Researcher: The target is UPF0102 protein D5S17_23030 from Pseudonocardiaceae, possibly just one domain of it. Its site is a largely hydrophobic patch of strands, bordered by loops and helices.

The target sequence is: MTTTATAELGTAGEQLATDHLTGHGMVILARNWRGRNGELDVIATDGDQLIVCEVKTRRAATVALPEDAVDDAKARRIRTLAQEWLDSHGLNACAVRYDIIAIIWPPDGTPQLRHIEEAF

The starting minibinder is: DDDVDEIERIAESRLEEEFRGSRPSPSAILRTIFRIVRDVVREELRDGDDDVDEIMQKIFVRLLKKFLKR

Co-folded model of the target and the binder:
């Protein structure tokens, strides 16, 4: 019997998120991409735009829904990091969509995934 | 590895033909690479299993860099 540690839970959540995105026809461009002042969890594309996904994994739903956790300061940081990625790849004029993938993964249960498009 | 390199060469050749005589915008390059790489990967990987997404990512990123760099 295997219990998921906190670090392993985060890694498993990110894998589940990327599997979800590719299952919906997207191509993953990067995972855990480090820019100058932080990192982006997942960068993907549907062919028309860049999709930057913040992934949040928790063991249980408690008080606040995970998609409400990206505040204005973090949103600005993510947008700045996304622009940095675009600049490094020559995609400055490409549209960007910012999503949240929230995963509730009970210790003894099946993970539940919510994909909130254009979350911020 | 050898499968990734071969698929990349096929996709690159089709992209070069697609872009012959034009200067596509970055968005058009992204859209065209997305279409062609997906088509070529599906054509060349018959088992369609665990490695498809990794191969797609590697080839997509390599070709994106190649066609967007000047």

Modeller: All structures and outcomes here are computed, with no experimental check. Mutations are in the binder, and each round is compared with the template, the best design so far.

Researcher: Lys65 rests against target His89. Can Lys65Asn be regarded as beneficial for engaging the target?

Modeller: No, it is predicted to be inconsequential, so the template stays. Asparagine hardly reaches His89, suggesting this contact matters little.

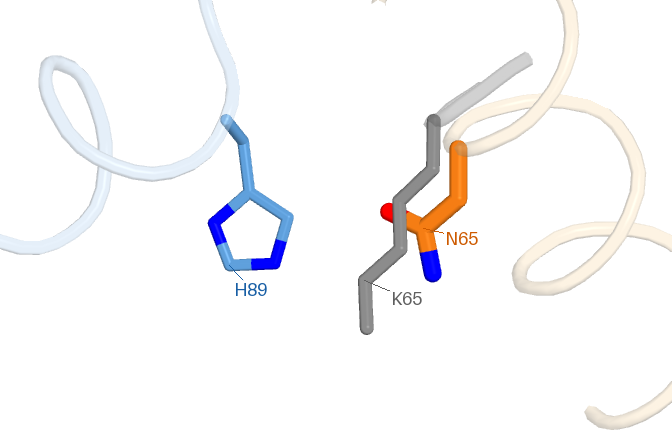
Lys65Asn near target His89, with the old side chain gray, the new orange and target residues blue. Here and below, any dashes link polar atoms that lie close in one sampled model; the text goes by what most predictions agree on, which may be fewer bonds.

Researcher: Arg31 forms a salt bridge with target Asp48, Phe34 covers target Val27, Thr45, Asp46 and Gly47, and Leu68 meets target Leu91. What would you expect Arg31Leu+Phe34Tyr+Leu68Phe to do to binding?

Modeller: Probably weaken it greatly. No reliable pose emerges. Leucine cannot form the salt bridge, but the three effects are inseparable.

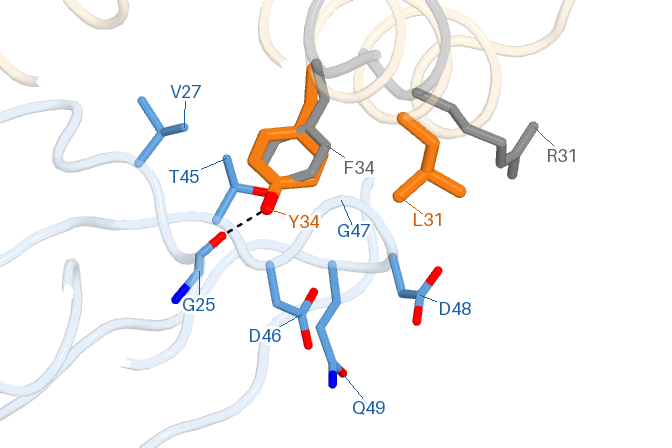
Phe34Tyr and Arg31Leu near target Val27, Gly47 and Asp48.

Researcher: Besides Phe34, Arg38 grazes target Gly25 and Val27, and Val61 contacts target Leu29. After Phe34Lys+Arg38Trp+Val61Phe, is binding more or less avid?

Modeller: Much less, in the prediction, with no dependable placement. Charge on the hydrophobic patch or added bulk could be responsible.

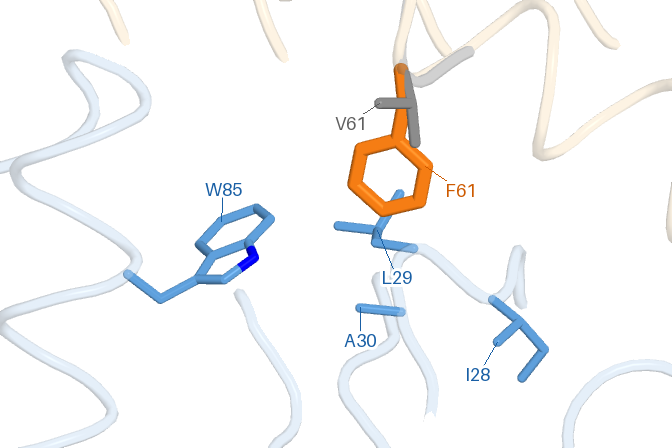
Val61Phe overlaid on the template's pose, near target Ile28, Leu29 and Trp85.

Researcher: Leu64 just brushes target Leu91. Is Leu64Phe beneficial?

Modeller: No, it is predicted to be detrimental. The ring reaches Leu91, but binder Gln57 and Val61 leave target Leu29, and binder Asp53 loses its hydrogen bond to target Thr22. The bulk may displace the helix.

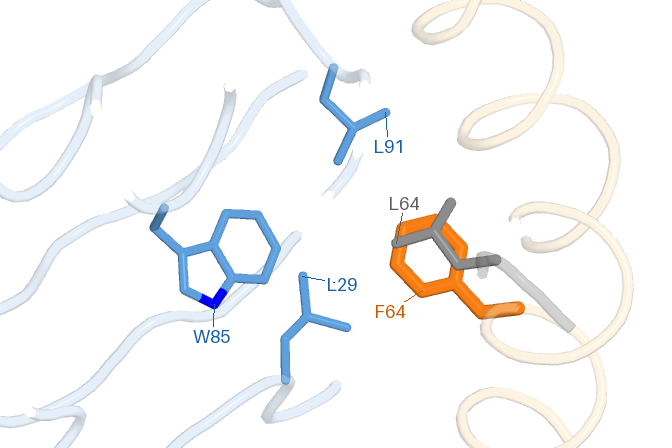
Leu64Phe near target Leu29, Trp85 and Leu91.

Researcher: Gln57 touches target Ile28 and Leu29, Phe60 covers target Val27, Leu29 and Thr45, and Leu68 meets target Leu91. What should Gln57Glu+Phe60Tyr+Leu68Glu do?

Modeller: Weaken predicted binding. Tyr60 keeps the ring's contacts and Glu57 gains a salt bridge with target Arg31, but Glu57 leaves Leu29 and Glu68 trades Leu91 for target His89. Lost hydrophobic packing may outweigh the new charge pair.

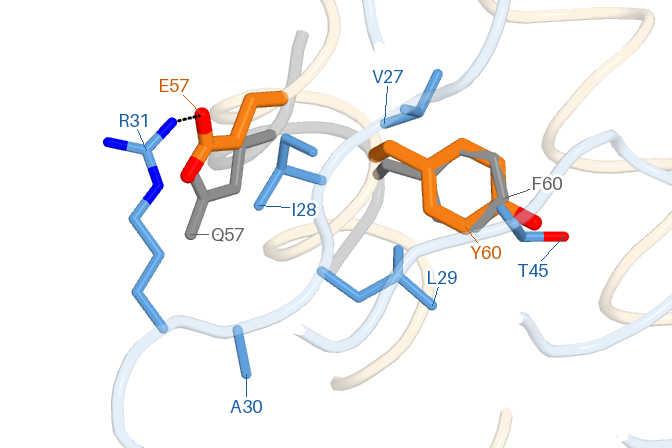
Phe60Tyr and Gln57Glu near target Val27, Leu29 and Arg31.

Researcher: Phe34 lies over target Val27 and Thr45 through Gly47. Is binding more or less avid after Phe34Pro?

Modeller: Far less, the prediction suggests, and the pose is uncertain. Proline removes the aromatic surface and, lacking a backbone NH, probably disrupts the second helix.

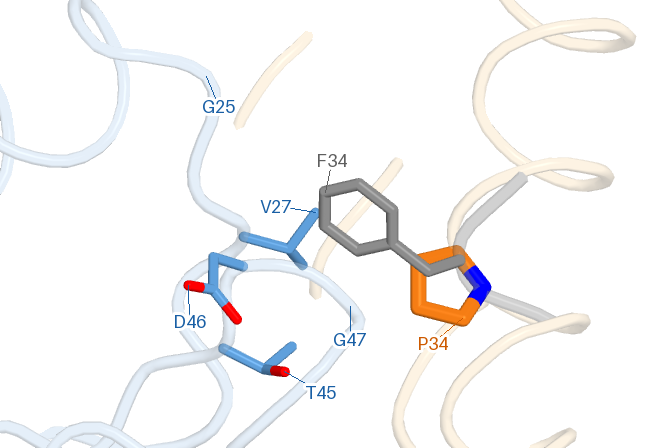
Phe34Pro overlaid on the template's pose, near target Val27, Thr45 and Gly47.

Researcher: Phe60 spans target Val27, Leu29 and Thr45. Does Phe60Val help?

Modeller: No, it is expected to hurt. Valine retains only Val27 and seems too short to bridge the strand surface.

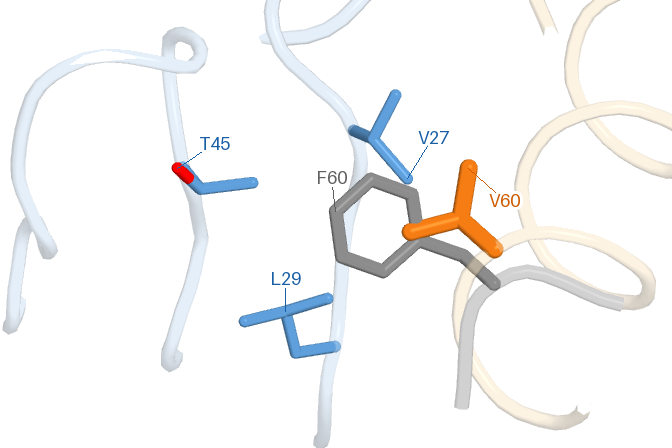
Phe60Val near target Val27, Leu29 and Thr45.

Researcher: Leu30 sits against target Thr45. What do you expect from Leu30Pro?

Modeller: Much weaker predicted binding, without a trustworthy pose. Proline probably distorts the helix as well as removing leucine's packing.

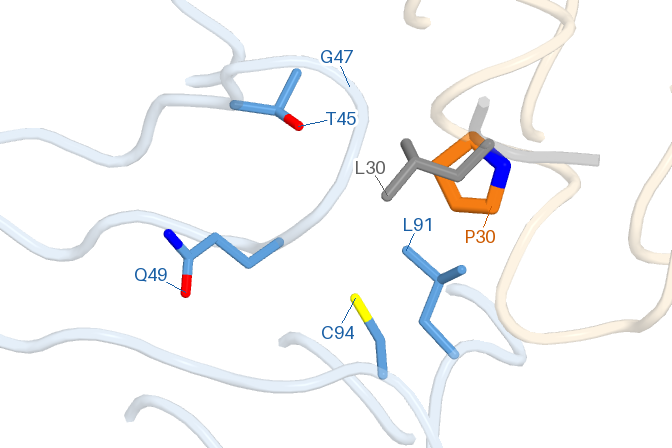
Leu30Pro overlaid on the template's pose, near target Thr45 and Leu91.

Researcher: At that same contact with target Thr45, does Leu30Phe make binding more or less avid?

Modeller: Far less, as modelled. The ring keeps Thr45 and adds target Leu91, but binder Gln57 loses target Leu29 and binder Lys65 loses target His89. An oversized side chain here may unseat the neighbouring helix.

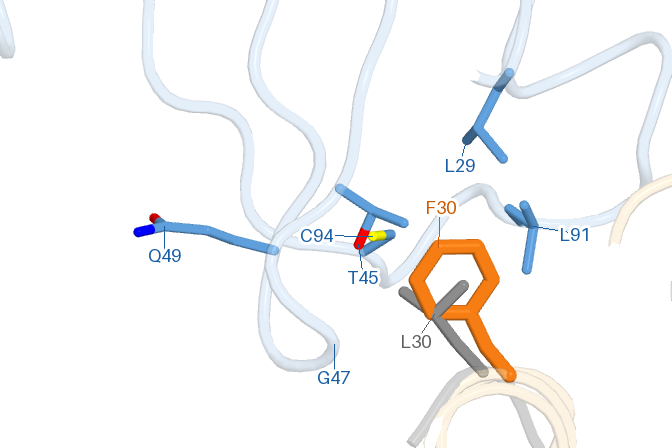
Leu30Phe near target Thr45, Leu91 and Cys94.

Researcher: Ser27 skims target Ala93 and Cys94, Phe34 covers target Val27 and its neighbours, Asp53 hydrogen-bonds to target Thr22, and Lys69 has no stable partner. Is Ser27Ala+Phe34Tyr+Asp53Ala+Lys69Leu beneficial?

Modeller: Yes, it is predicted to be, and it becomes the template. Tyr34 loses target Thr45 but hydrogen-bonds to the backbone of target Gly25. Leu69 meets target His89, Ala53 still touches Thr22, and Ala27 grazes Cys94. The new bond and packing may both help, though no mutation is isolated. Tyr34 was also in round two, so it is unlikely to explain that loss alone.

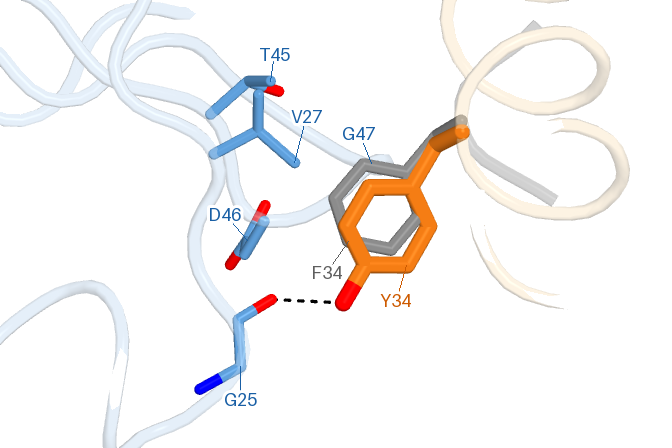
Phe34Tyr near target Gly25, Val27, Asp46 and Gly47.

Researcher: Ser13, in the first helix, has no lasting target contact. What would Ser13Arg do?

Modeller: Probably nothing to predicted binding, so the template stays. Arginine finds no partner either.

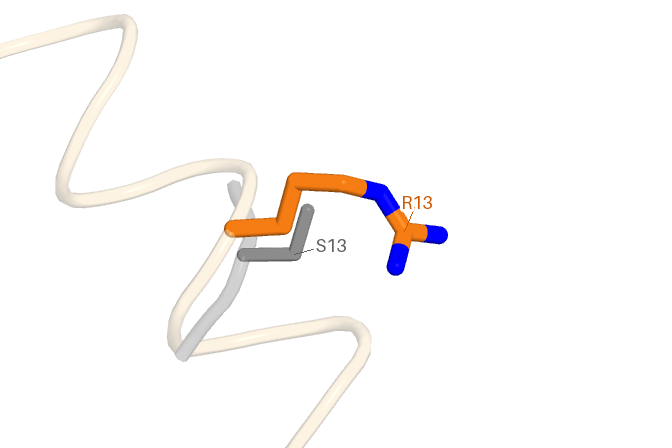
Ser13Arg, with no target residue close enough to draw.

Researcher: Arg31 pairs with target Asp48. Is binding more or less avid after Arg31Asn?

Modeller: Much less, by prediction. Asn31 hydrogen-bonds to target Gly47 and Asp48, but the salt bridge goes, and binder Leu30, Ala53 and Val61 lose their packing. The shorter residue may draw the binder out of position.

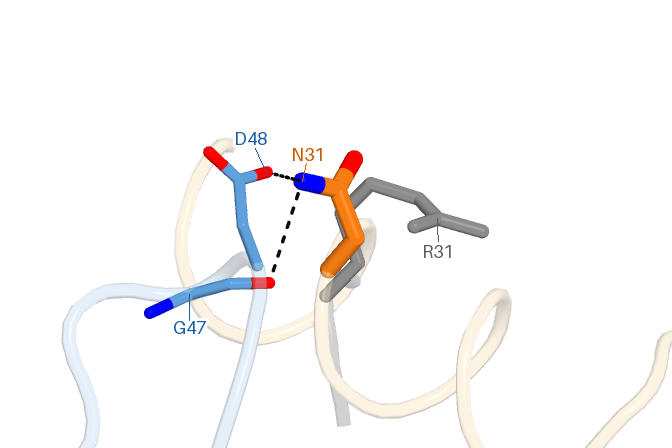
Arg31Asn near target Gly47 and Asp48.

Researcher: Tyr34 bonds to target Gly25, Gln57 touches target Ile28, and Phe60 covers target Val27, Leu29 and Thr45. Is Tyr34Glu+Gln57Leu+Phe60Trp an advantage?

Modeller: No, it is predicted to be very detrimental, leaving no credible pose. Glutamate near target Asp46 may be repelled, and tryptophan may crowd the strands.

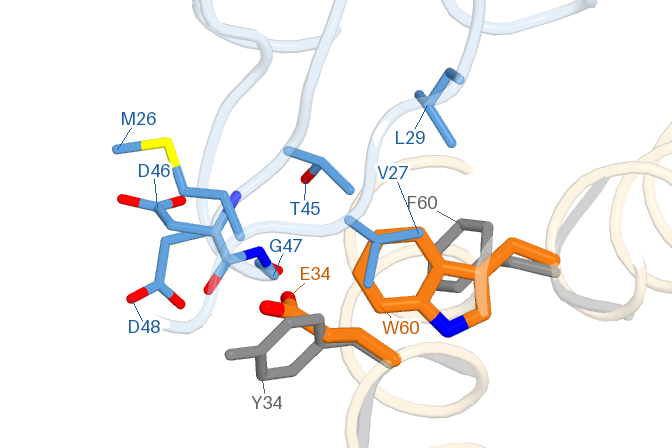
Tyr34Glu and Phe60Trp overlaid on the template's pose, near target Val27, Leu29 and Asp46.

Researcher: Ala27 grazes target Cys94, while Leu30, Arg31 and Leu69 meet target Thr45, Asp48 and His89 respectively. What should Ala27Ser+Leu30Tyr+Arg31Lys+Leu69Phe do?

Modeller: Sharply weaken predicted binding, with no reliable placement. The ring at 30 is a suspect, given Leu30Phe, but the others could contribute.

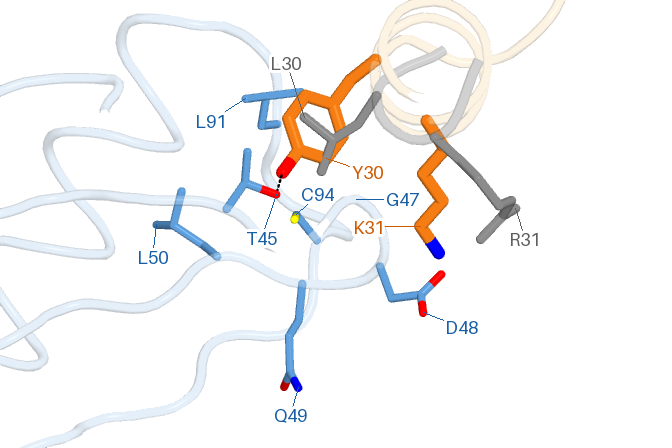
Leu30Tyr and Arg31Lys near target Thr45, Asp48 and Leu91.

Researcher: Leu68 lies against target Leu91. Is binding more or less avid after Leu68Arg?

Modeller: Less, the prediction indicates. Arginine hydrogen-bonds to the backbone of target Ser88 and touches target His89, which binder Leu69 loses. That apparently cannot replace the leucine-to-leucine packing.

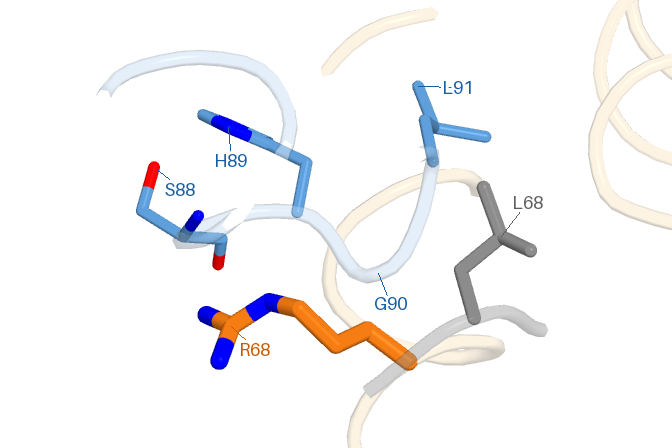
Leu68Arg near target Ser88, His89 and Leu91.

Researcher: Gln57 rests on target Ile28. Can Gln57Ser be considered beneficial?

Modeller: Yes, as predicted, and it joins the template. Serine hydrogen-bonds to the backbone of Ile28. A short polar side chain probably satisfies the strand's edge without crowding it.

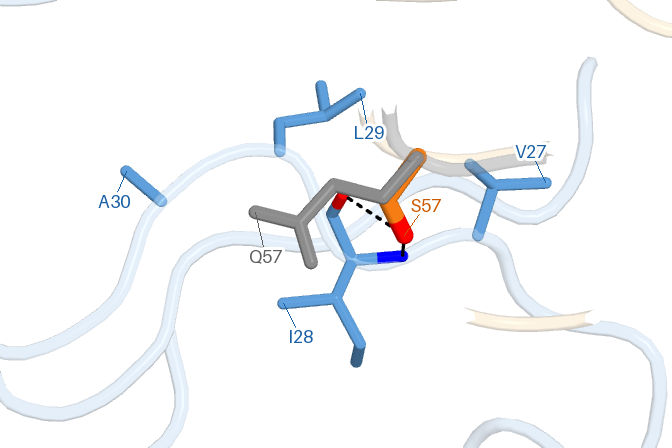
Gln57Ser near target Val27, Ile28 and Leu29.

Researcher: Ser57 makes that bond to target Ile28, while Asp2 and Lys58 have no steady partners. What would Asp2Leu+Ser57Met+Lys58Glu do?

Modeller: Probably weaken binding greatly, and no convincing pose is predicted. Losing the serine hydroxyl is the likeliest cause, though it is not isolated.

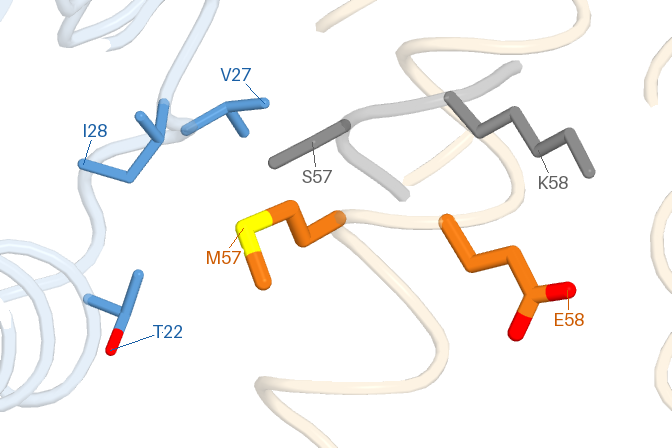
Ser57Met and Lys58Glu near target Thr22, Val27 and Ile28.

Researcher: Arg38 now lacks a steady contact, Met56 brushes target Val27, and Phe60 covers target Val27, Leu29 and Thr45. Is binding more or less avid after Arg38Lys+Met56Ala+Phe60Met?

Modeller: More, by prediction, so this becomes the template. Lys38 hydrogen-bonds to the backbone of target Gly25, and binder Ser57 settles against target Ile28, though some contacts near target Leu91 go. Met60 gives up Thr45 but, unlike valine, keeps Leu29. Smaller or more flexible side chains may allow a closer fit, but the credit cannot be divided.

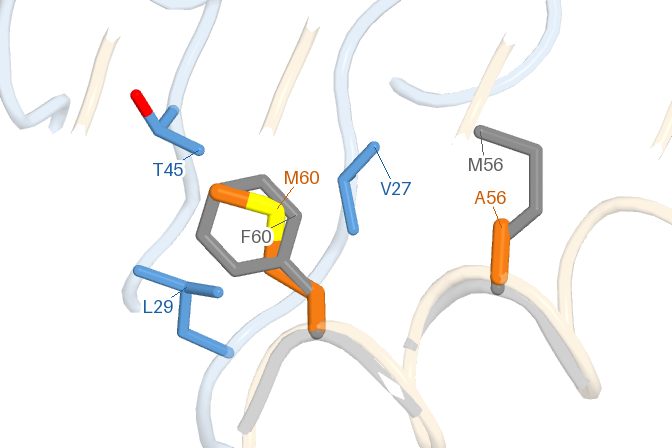
Phe60Met and Met56Ala near target Val27, Leu29 and Thr45.

Researcher: Asp50 has no stable target contact. Is Asp50Arg beneficial?

Modeller: No, it is predicted to be inconsequential, and the template stays. Arginine also makes no lasting contact.

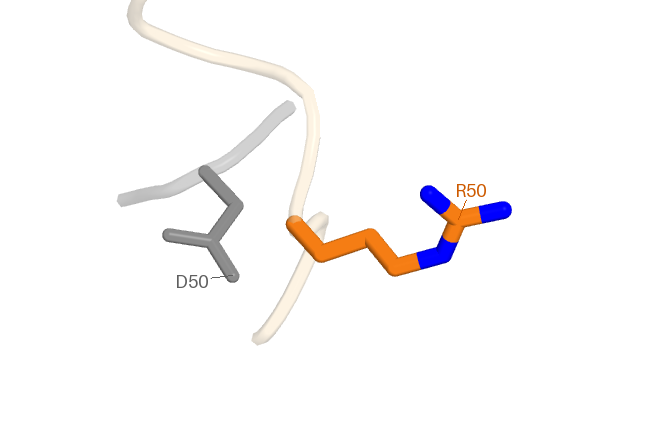
Asp50Arg, with no target residue near enough to show.

Researcher: Which design is best overall?

Modeller: The one carrying Ser27Ala+Phe34Tyr+Arg38Lys+Asp53Ala+Met56Ala+Gln57Ser+Phe60Met+Lys69Leu. It is predicted to bind far better than the start, with a confidently modelled interface.

Its sequence is: DDDVDEIERIAESRLEEEFRGSRPSPAAILRTIYRIVKDVVREELRDGDDDVAEIASKIMVRLLKKFLLR

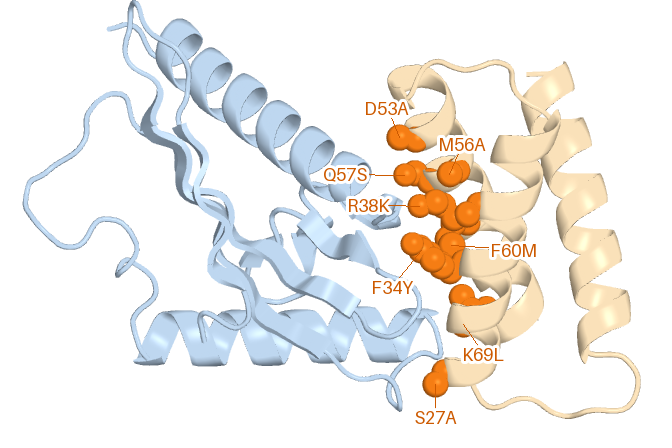
The final complex, with the target pale blue, the binder pale orange and changed side chains as orange spheres.

Researcher: What does this target want from a binder?

Modeller: The predictions favor moderately sized hydrophobic side chains: binder Leu30 on target Thr45, Met60 across target Val27 and Leu29, Val61 and Leu64 on target Leu29, Leu68 on target Leu91, and Leu69 on target His89. They favor an aromatic ring at binder position 34 and hydrogen bonds to the target's backbone, from Tyr34 and Lys38 to Gly25 and from Ser57 to Ile28. Binder Arg31 seems worth keeping, although its salt bridge is not among the final modelled contacts.

They disfavor proline in the second helix, rings at binder positions 30 and 64, a side chain as short as valine at 60, and charge at 68 or, less certainly, 34. A new contact does not seem to pay when it costs established packing elsewhere.